Side-chain changes in a nanobody against a PIN domain nuclease

The target is a PIN domain nuclease from a toxin-antitoxin system.

Target sequence: MGATAYLIDSQALLFAMASPRSLSAKARRIISSMDETLYASAATAYELAYKFRKGKLPGLDKVFVGYEHHVRRVAPLTIPITSEHALTAASLDWHHGDPFDRLIAAQALIEGATVITSDAAMQGFEPLSTLW

Starting nanobody, numbered sequentially rather than by an antibody scheme: EVQLVESGGGLVQAGGSLRLSCAASGFTIRYAEMGWYRQAPGKQRVVVASINSNGNTKYANSVKGRFTISRDNAKNTVYLQMNSLKPEDTAVYYCAREKPRYVRREPSWGQGTQVTVSS

Predicted complex (target, then binder):
Amino acid sequence: MGATAYLIDSQALLFAMASPRSLSAKARRIISSMDETLYASAATAYELAYKFRKGKLPGLDKVFVGYEHHVRRVAPLTIPITSEHALTAASLDWHHGDPFDRLIAAQALIEGATVITSDAAMQGFEPLSTLW
Amino acid sequence: EVQLVESGGGLVQAGGSLRLSCAASGFTIRYAEMGWYRQAPGKQRVVVASINSNGNTKYANSVKGRFTISRDNAKNTVYLQMNSLKPEDTAVYYCAREKPRYVRREPSWGQGTQVTVSS
Repeated sequence: MGATAYLIDSQALLFAMASPRSLSAKARRIISSMDETLYASAATAYELAYKFRKGKLPGLDKVFVGYEHHVRRVAPLTIPITSEHALTAASLDWHHGDPFDRLIAAQALIEGATVITSDAAMQGFEPLSTLW
Repeated sequence: EVQLVESGGGLVQAGGSLRLSCAASGFTIRYAEMGWYRQAPGKQRVVVASINSNGNTKYANSVKGRFTISRDNAKNTVYLQMNSLKPEDTAVYYCAREKPRYVRREPSWGQGTQVTVSS
């Protein structure tokens, strides 16, 4: 059995980059561990950049100057969005409609990663392995 | 934790049939690529059949037309129907969760089930 791979969701990534005290103790330990493999999603980049441009992320200007640099300090590798990820996200048997959450969940299911998330909807999606 | 448990192996005469089962836990097979591999004594483990999340299948040339891989997502179980068995099919058969595409993880393996085909 290989080492656990983690996929950080958008909110947890924001916490890690801008407000680490908002992370749970367990999430902080995993994010700071040199032994754990942490991934981000390309869906998060779109979600956060879109919300930032719409003025929905006040006080986070510095995060979006050099976004890729900041993300790599938290999650060195990013999972791209493929057609398989998108088609799976669309068809998840899950009532939660947030397209970014659905994309992240689909990526985690296909790639076999545990999602670092404080989101109750993600935590309640039975097929998904989550951690907080 | 991911676990894969194979069953259904045994001794069978040439020309016979067996159905192998692989019960998965710790993940849902619905979104994974799953495979059956086999290892004959003194040889490397080789792929026999695979099935992706969309239901698309691939087979080694040596088993095409004789073996069928299938999945039951509700039971979280993968099957290998083996017909027209030959002595050269004798091997330990392993169920696998295939390596994912973007996350760096090794395949997950079961402990295997022995298939012995007598002439």

All structures and binding effects here are computed, and only experiments could confirm them.

The first round changes the binder with Tyr31→Met and Arg104→Val. Tyr31, in CDR1, rests on the target's Thr88, Leu92, Leu109 and Ile110, while Arg104, in CDR3, touches target Leu77 and makes a backbone hydrogen bond to target Tyr39. Is this variant worse at binding than the starting design? Yes, it is predicted to be far worse, with no reliable bound structure. Losing the aromatic ring may be costly, but the two effects cannot be separated.

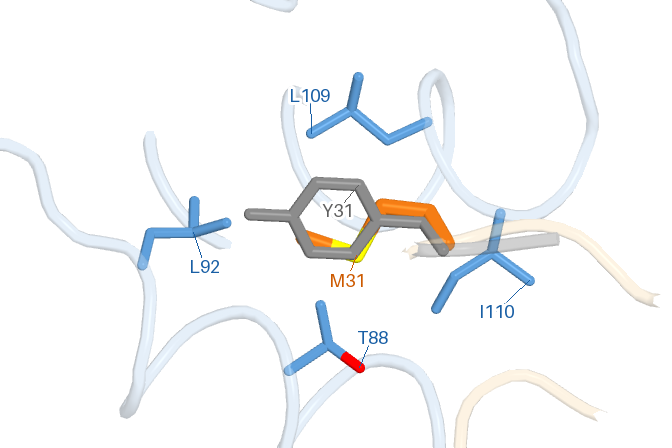
Tyr31→Met beside target Thr88, Leu92, Leu109 and Ile110, with the old side chain gray, the new one orange and target residues blue. The close-ups each come from a single predicted structure, whose polar contacts are dashed; the description keeps to bonds found in a majority of the models.

Next come Tyr102→Leu and Arg104→Ile in the binder's CDR3. Tyr102 lies against target Ile79, Pro80, Thr82, His85 and Glu111, and Arg104 meets target Tyr39 and Leu77. Does the pair make the nanobody bind better? No, predicted binding is worse. The complex is too uncertain to assign contacts, though a flat ring may suit position 102 better than branched leucine.

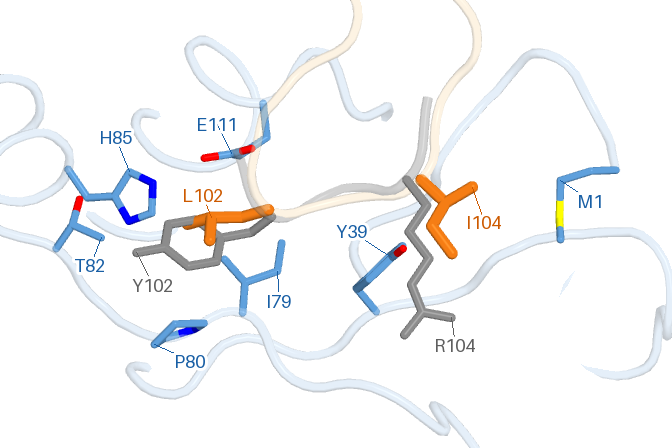
Tyr102→Leu and Arg104→Ile, with target Tyr39, Ile79, Pro80 and Glu111.

Binder Thr28, in CDR1, grazes target Pro127, while Val103, in CDR3, sits against target Tyr39 and Glu111. Is Thr28→Met with Val103→Phe an improvement over the running best? No, it is a large predicted step backward, and the binder cannot be placed with confidence. One possibility is that phenylalanine is too bulky for the space valine fills.

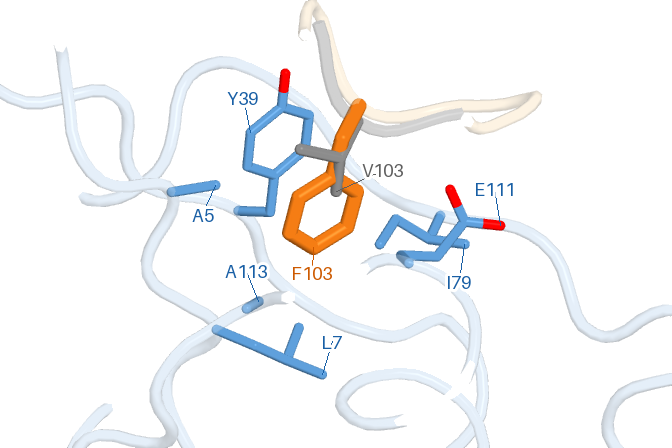
Val103→Phe among target Ala5, Tyr39, Ile79 and Glu111.

Arg30→Lys alters a CDR1 residue that brushes target Ser91, and Arg104→Ser shortens the binder side chain touching target Leu77. Is this variant worse at binding than the running best? No, they are predicted to be comparable, so the starting design stays. Lys30 finds no lasting contact, and Ser104 loses Leu77 but keeps the backbone bond to target Tyr39. Neither arginine side chain seems essential.

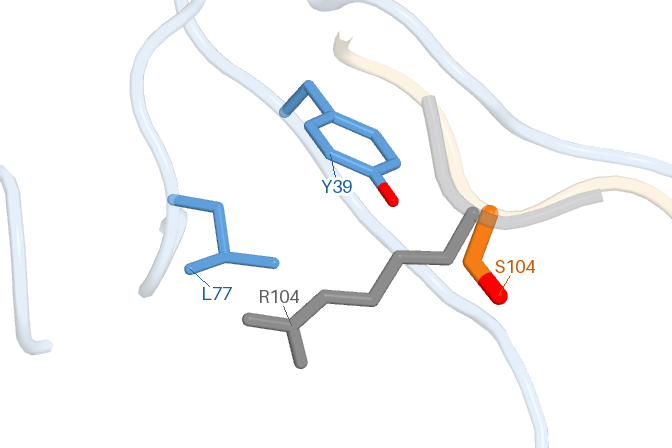
Arg104→Ser with target Tyr39 and Leu77.

Arg30→Lys, beside target Ser91, now accompanies Pro100→Ala, at a CDR3 position touching target Glu111. Do these changes make the nanobody bind better? Yes, predicted binding goes up, and both enter the running best. Lys30 again has no lasting partner, while Ala100 still touches Glu111. Binder Val103 gains target Ala5 and Ile79, and binder Arg104 leaves target Leu77. Removing the rigid proline may let the loop settle, although that change is not tested alone.

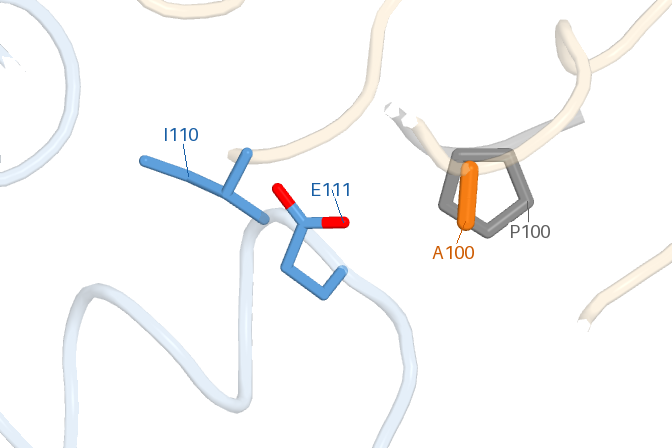
Pro100→Ala beside target Ile110 and Glu111.

Binder Val103 now nestles among target Ala5, Tyr39, Ile79 and Glu111, and binder Arg104 keeps its backbone bond to Tyr39. Is Val103→Asp with Arg104→Met an improvement? No, it is a large computed step backward, leaving no trustworthy structure. Since position 104 accepts serine, the likelier cause is a negative charge in a largely nonpolar spot beside a glutamate.

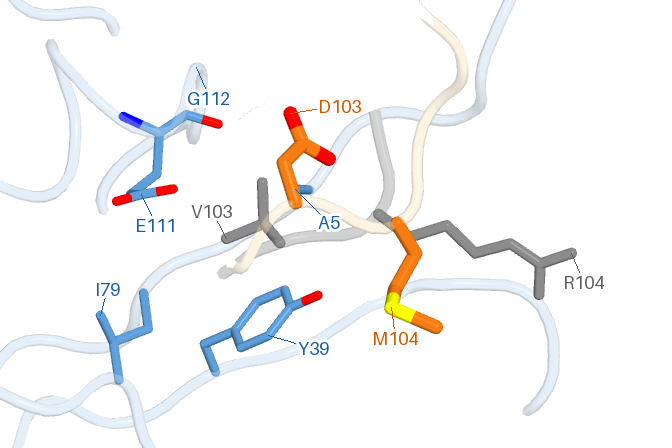
Val103→Asp and Arg104→Met, with target Ala5, Tyr39, Ile79 and Glu111.

Binder Thr28 only skims target Pro127, as Asn52, in CDR2, does target Glu84. Is Thr28→Leu with Asn52→Tyr worse at binding than the running best? No, the predictions are comparable, and neither change is kept. Leu28 settles against Pro127 and binder Tyr31 gains target Ile110, but Tyr52 holds no steady contact. The added packing apparently counts for little, or is offset.

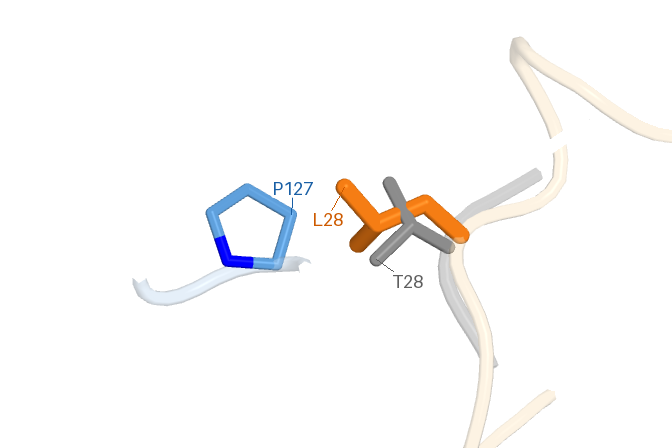
Thr28→Leu next to target Pro127.

Binder Tyr31 covers target Thr88, Leu92, Leu109 and Pro127, and Arg97, in CDR3, hydrogen-bonds to the backbone of Leu109. Do Tyr31→His and Arg97→Lys make the nanobody bind better? No, it is predicted to bind far worse, with no dependable placement. Histidine may cover too little nonpolar surface, and lysine may miss the bond despite keeping the charge.

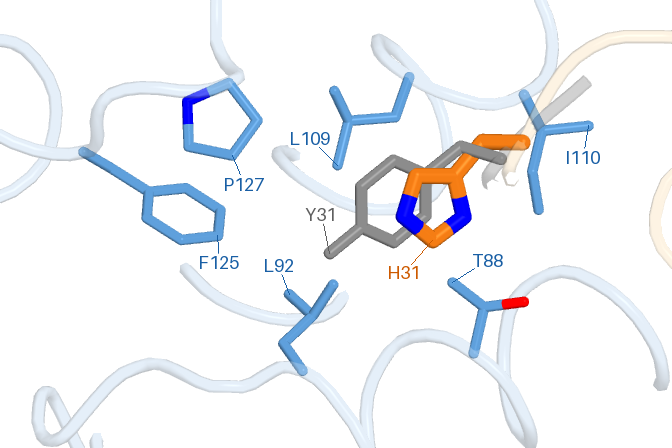
Tyr31→His with target Thr88, Leu92, Leu109 and Pro127.

Val103→Thr swaps a methyl for a hydroxyl where the binder meets target Ala5, Tyr39, Ile79 and Glu111. Is it an improvement over the running best? No, it is a predicted step backward. Thr103 adds hydrogen bonds to Tyr39 and Glu111 but loses Ile79, and binder Arg104 loses its backbone bond to Tyr39. Because the two side chains are so alike in shape, the site probably prefers a nonpolar one.

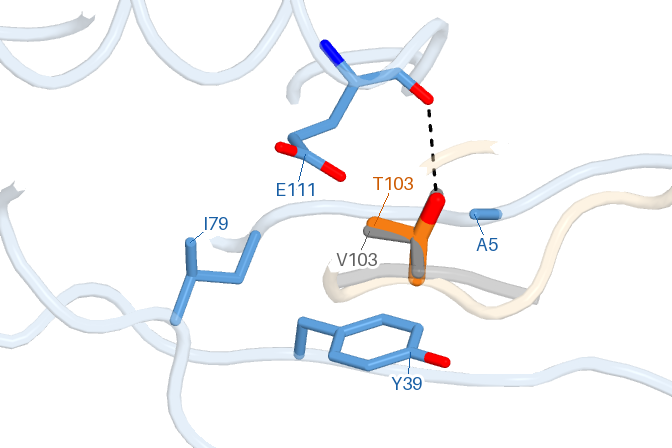
Val103→Thr among target Ala5, Tyr39, Ile79 and Glu111.

Binder Lys30 has no steady partner, whereas binder Tyr102 spans target Ile79, Pro80, Thr82, His85 and Glu111. Do Lys30→Arg and Tyr102→His make the nanobody bind better? Yes, modelled binding goes up, and both are carried forward. Arg30 brushes target Ser91 again, and His102 keeps Pro80 and Glu111, including a backbone bond to the latter. A compact ring may fit more comfortably, but the contacts do not explain the gain or show which change supplies it.

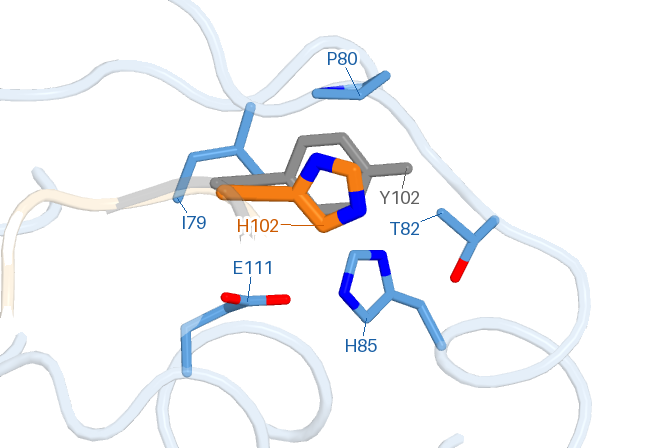
Tyr102→His with target Ile79, Pro80, Thr82, His85 and Glu111.

Binder Arg97 bonds to the backbone of target Leu109, and binder Ala100 touches target Glu111. Is Arg97→Leu with Ala100→Leu an improvement? No, predicted binding falls sharply, and no convincing complex emerges. A leucine side chain cannot make arginine's hydrogen bond and may crowd position 100, so either change could be responsible.

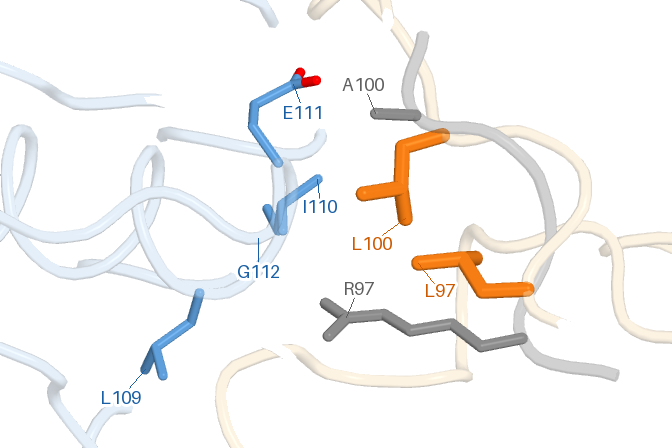
Arg97→Leu and Ala100→Leu beside target Leu109, Ile110, Glu111 and Gly112.

His102→Trp enlarges the binder ring resting on target Pro80 and Glu111. Is this variant worse at binding than the running best? Yes, it is predicted to be worse. Tryptophan keeps those contacts and adds target Ile79 and Thr82, so lost contact is not the explanation. Its bulk may strain the loop.

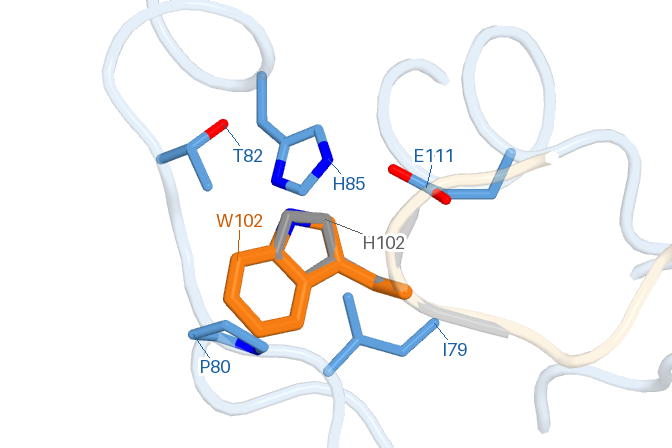
His102→Trp with target Ile79, Pro80, Thr82 and Glu111.

Ser53, in CDR2, hydrogen-bonds to target Glu84, and binder Val103 contacts target Ala5, Tyr39, Ile79 and Glu111. Do Ser53→Phe and Val103→Asn make the nanobody bind better? No, it is expected to bind far worse, and its position is uncertain. Phenylalanine lacks serine's hydroxyl, and asparagine is polar where valine is not, so both could contribute.

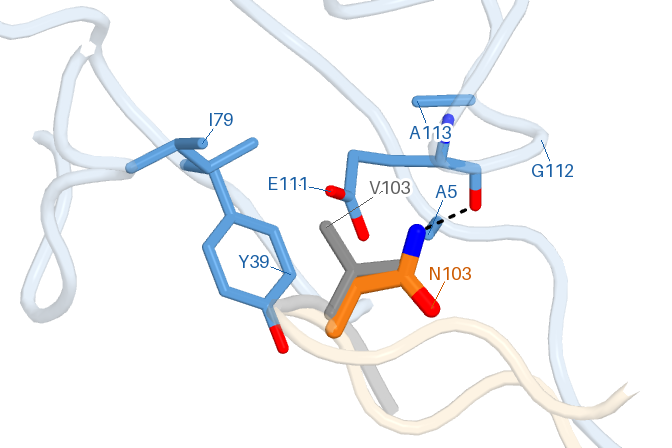
Val103→Asn among target Ala5, Tyr39, Ile79 and Glu111.

Asn54, in CDR2, makes only glancing contact with target Glu84. Is Asn54→Leu an improvement over the running best? Yes, it is a predicted improvement and is kept. Leu54 lies against Glu84 and Leu87 on a target helix, and binder Ser53 gains a backbone bond to Glu84. The nonpolar side chain probably helps seat the loop on that helix.

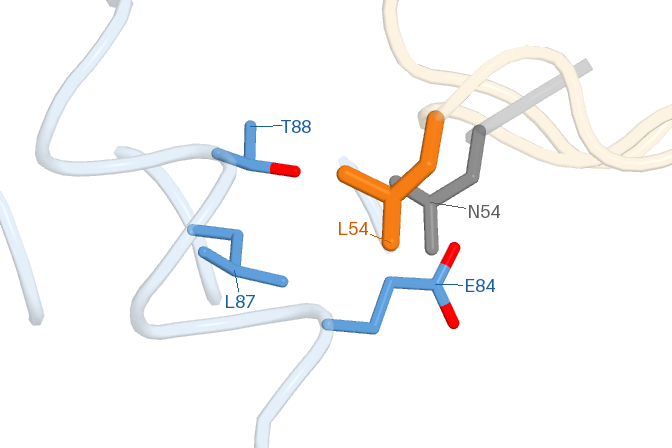
Asn54→Leu beside target Glu84, Leu87 and Thr88.

Tyr31→Lys replaces the binder ring covering target Thr88, Leu92, Leu109 and Pro127. Is this variant worse at binding than the running best? Yes, far worse in the prediction. Lys31 retains only Thr88 and Leu109, and although binder Thr28 picks up Pro127, binder Arg97 loses its bond to Leu109. A slender, charged chain seems a poor cover for this broad, mostly nonpolar patch.

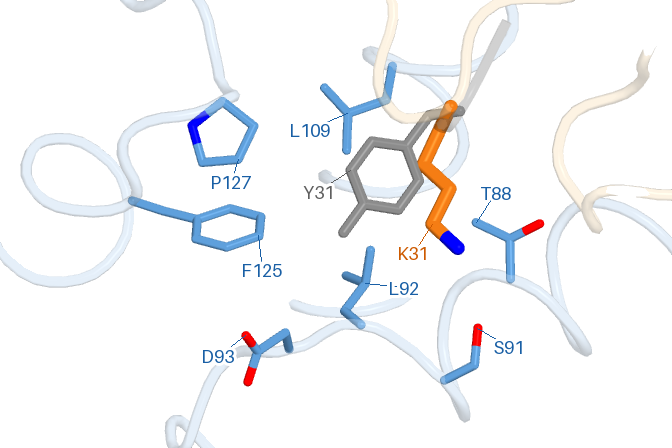
Tyr31→Lys with target Thr88, Leu92, Leu109 and Pro127.

Tyr31→His, on that same patch, is paired with Ser53→Thr. Binder Ser53 hydrogen-bonds to target Glu84 and Thr88 and touches target Ile110. Does the pair make the nanobody bind better? No, computed binding is far worse. His31 keeps only target Leu109, while Thr53 still meets Glu84 and Ile110 but loses the Thr88 bond and the backbone bond to Glu84. Reduced ring coverage fits the other results at position 31, though threonine may share the blame.

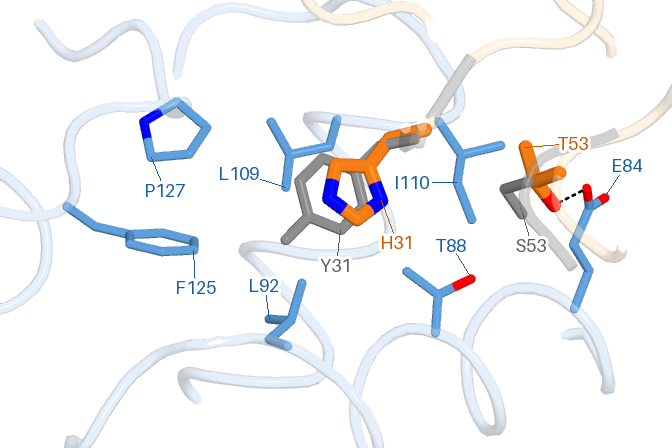
Tyr31→His and Ser53→Thr, with target Glu84, Thr88, Leu92, Leu109 and Ile110.

Arg105, in CDR3, hydrogen-bonds to the backbone of target Glu111 and leans on target Gly112. Is Arg105→Asn an improvement? No, it is a predicted step backward. Asn105 hardly reaches Glu111, and binder Arg97 loses its bond to target Leu109. Asparagine is probably too short to secure this part of the loop.

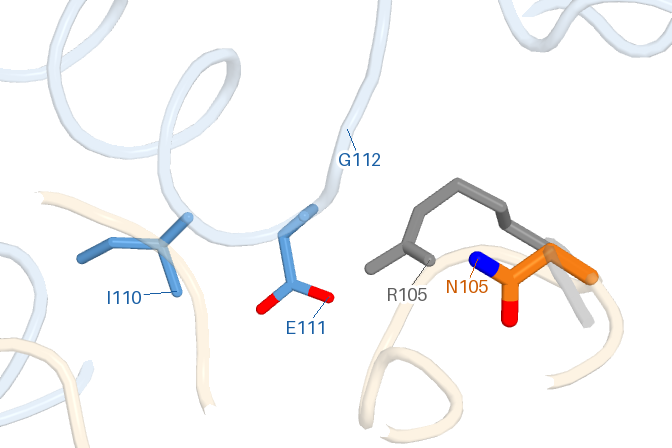
Arg105→Asn beside target Ile110, Glu111 and Gly112.

The best design overall carries Asn54→Leu, Pro100→Ala and Tyr102→His, with position 30 back to arginine. It is predicted to bind far better than the start, and its interface is modelled with moderate confidence.

Its sequence: EVQLVESGGGLVQAGGSLRLSCAASGFTIRYAEMGWYRQAPGKQRVVVASINSLGNTKYANSVKGRFTISRDNAKNTVYLQMNSLKPEDTAVYYCAREKARHVRREPSWGQGTQVTVSS

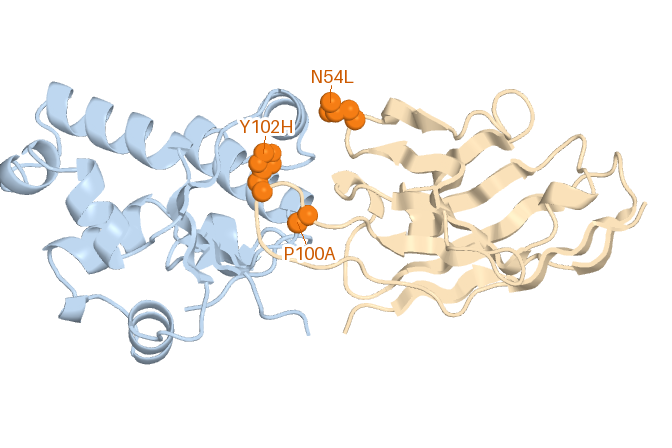
The whole final complex, with the target pale blue, the binder pale orange and side chains that differ from the start as orange spheres.

Against this target, the predictions favor two anchors on the binder: a broad tyrosine ring at 31, over target Thr88, Leu92, Leu109 and Pro127, and a small nonpolar valine at 103, among target Ala5, Tyr39, Ile79 and Glu111. In CDR2 they favor a hydrogen-bonding serine at 53 and a leucine at 54 against the helix bearing target Glu84. In CDR3 they favor long arginines at 97 and 105 that reach the target's backbone, alanine at 100 and a compact histidine at 102, while binder residues 101, 102 and 104 supply backbone hydrogen bonds. The evidence for positions 53, 97 and 100 comes only from paired changes.

The predictions argue against polar, charged or bulky residues at binder position 103, giving up the tyrosine at 31, tryptophan at 102 and shortening Arg105. Extra contacts alone are no guarantee of better predicted binding, which seems to depend on each side chain matching its site in size and polarity.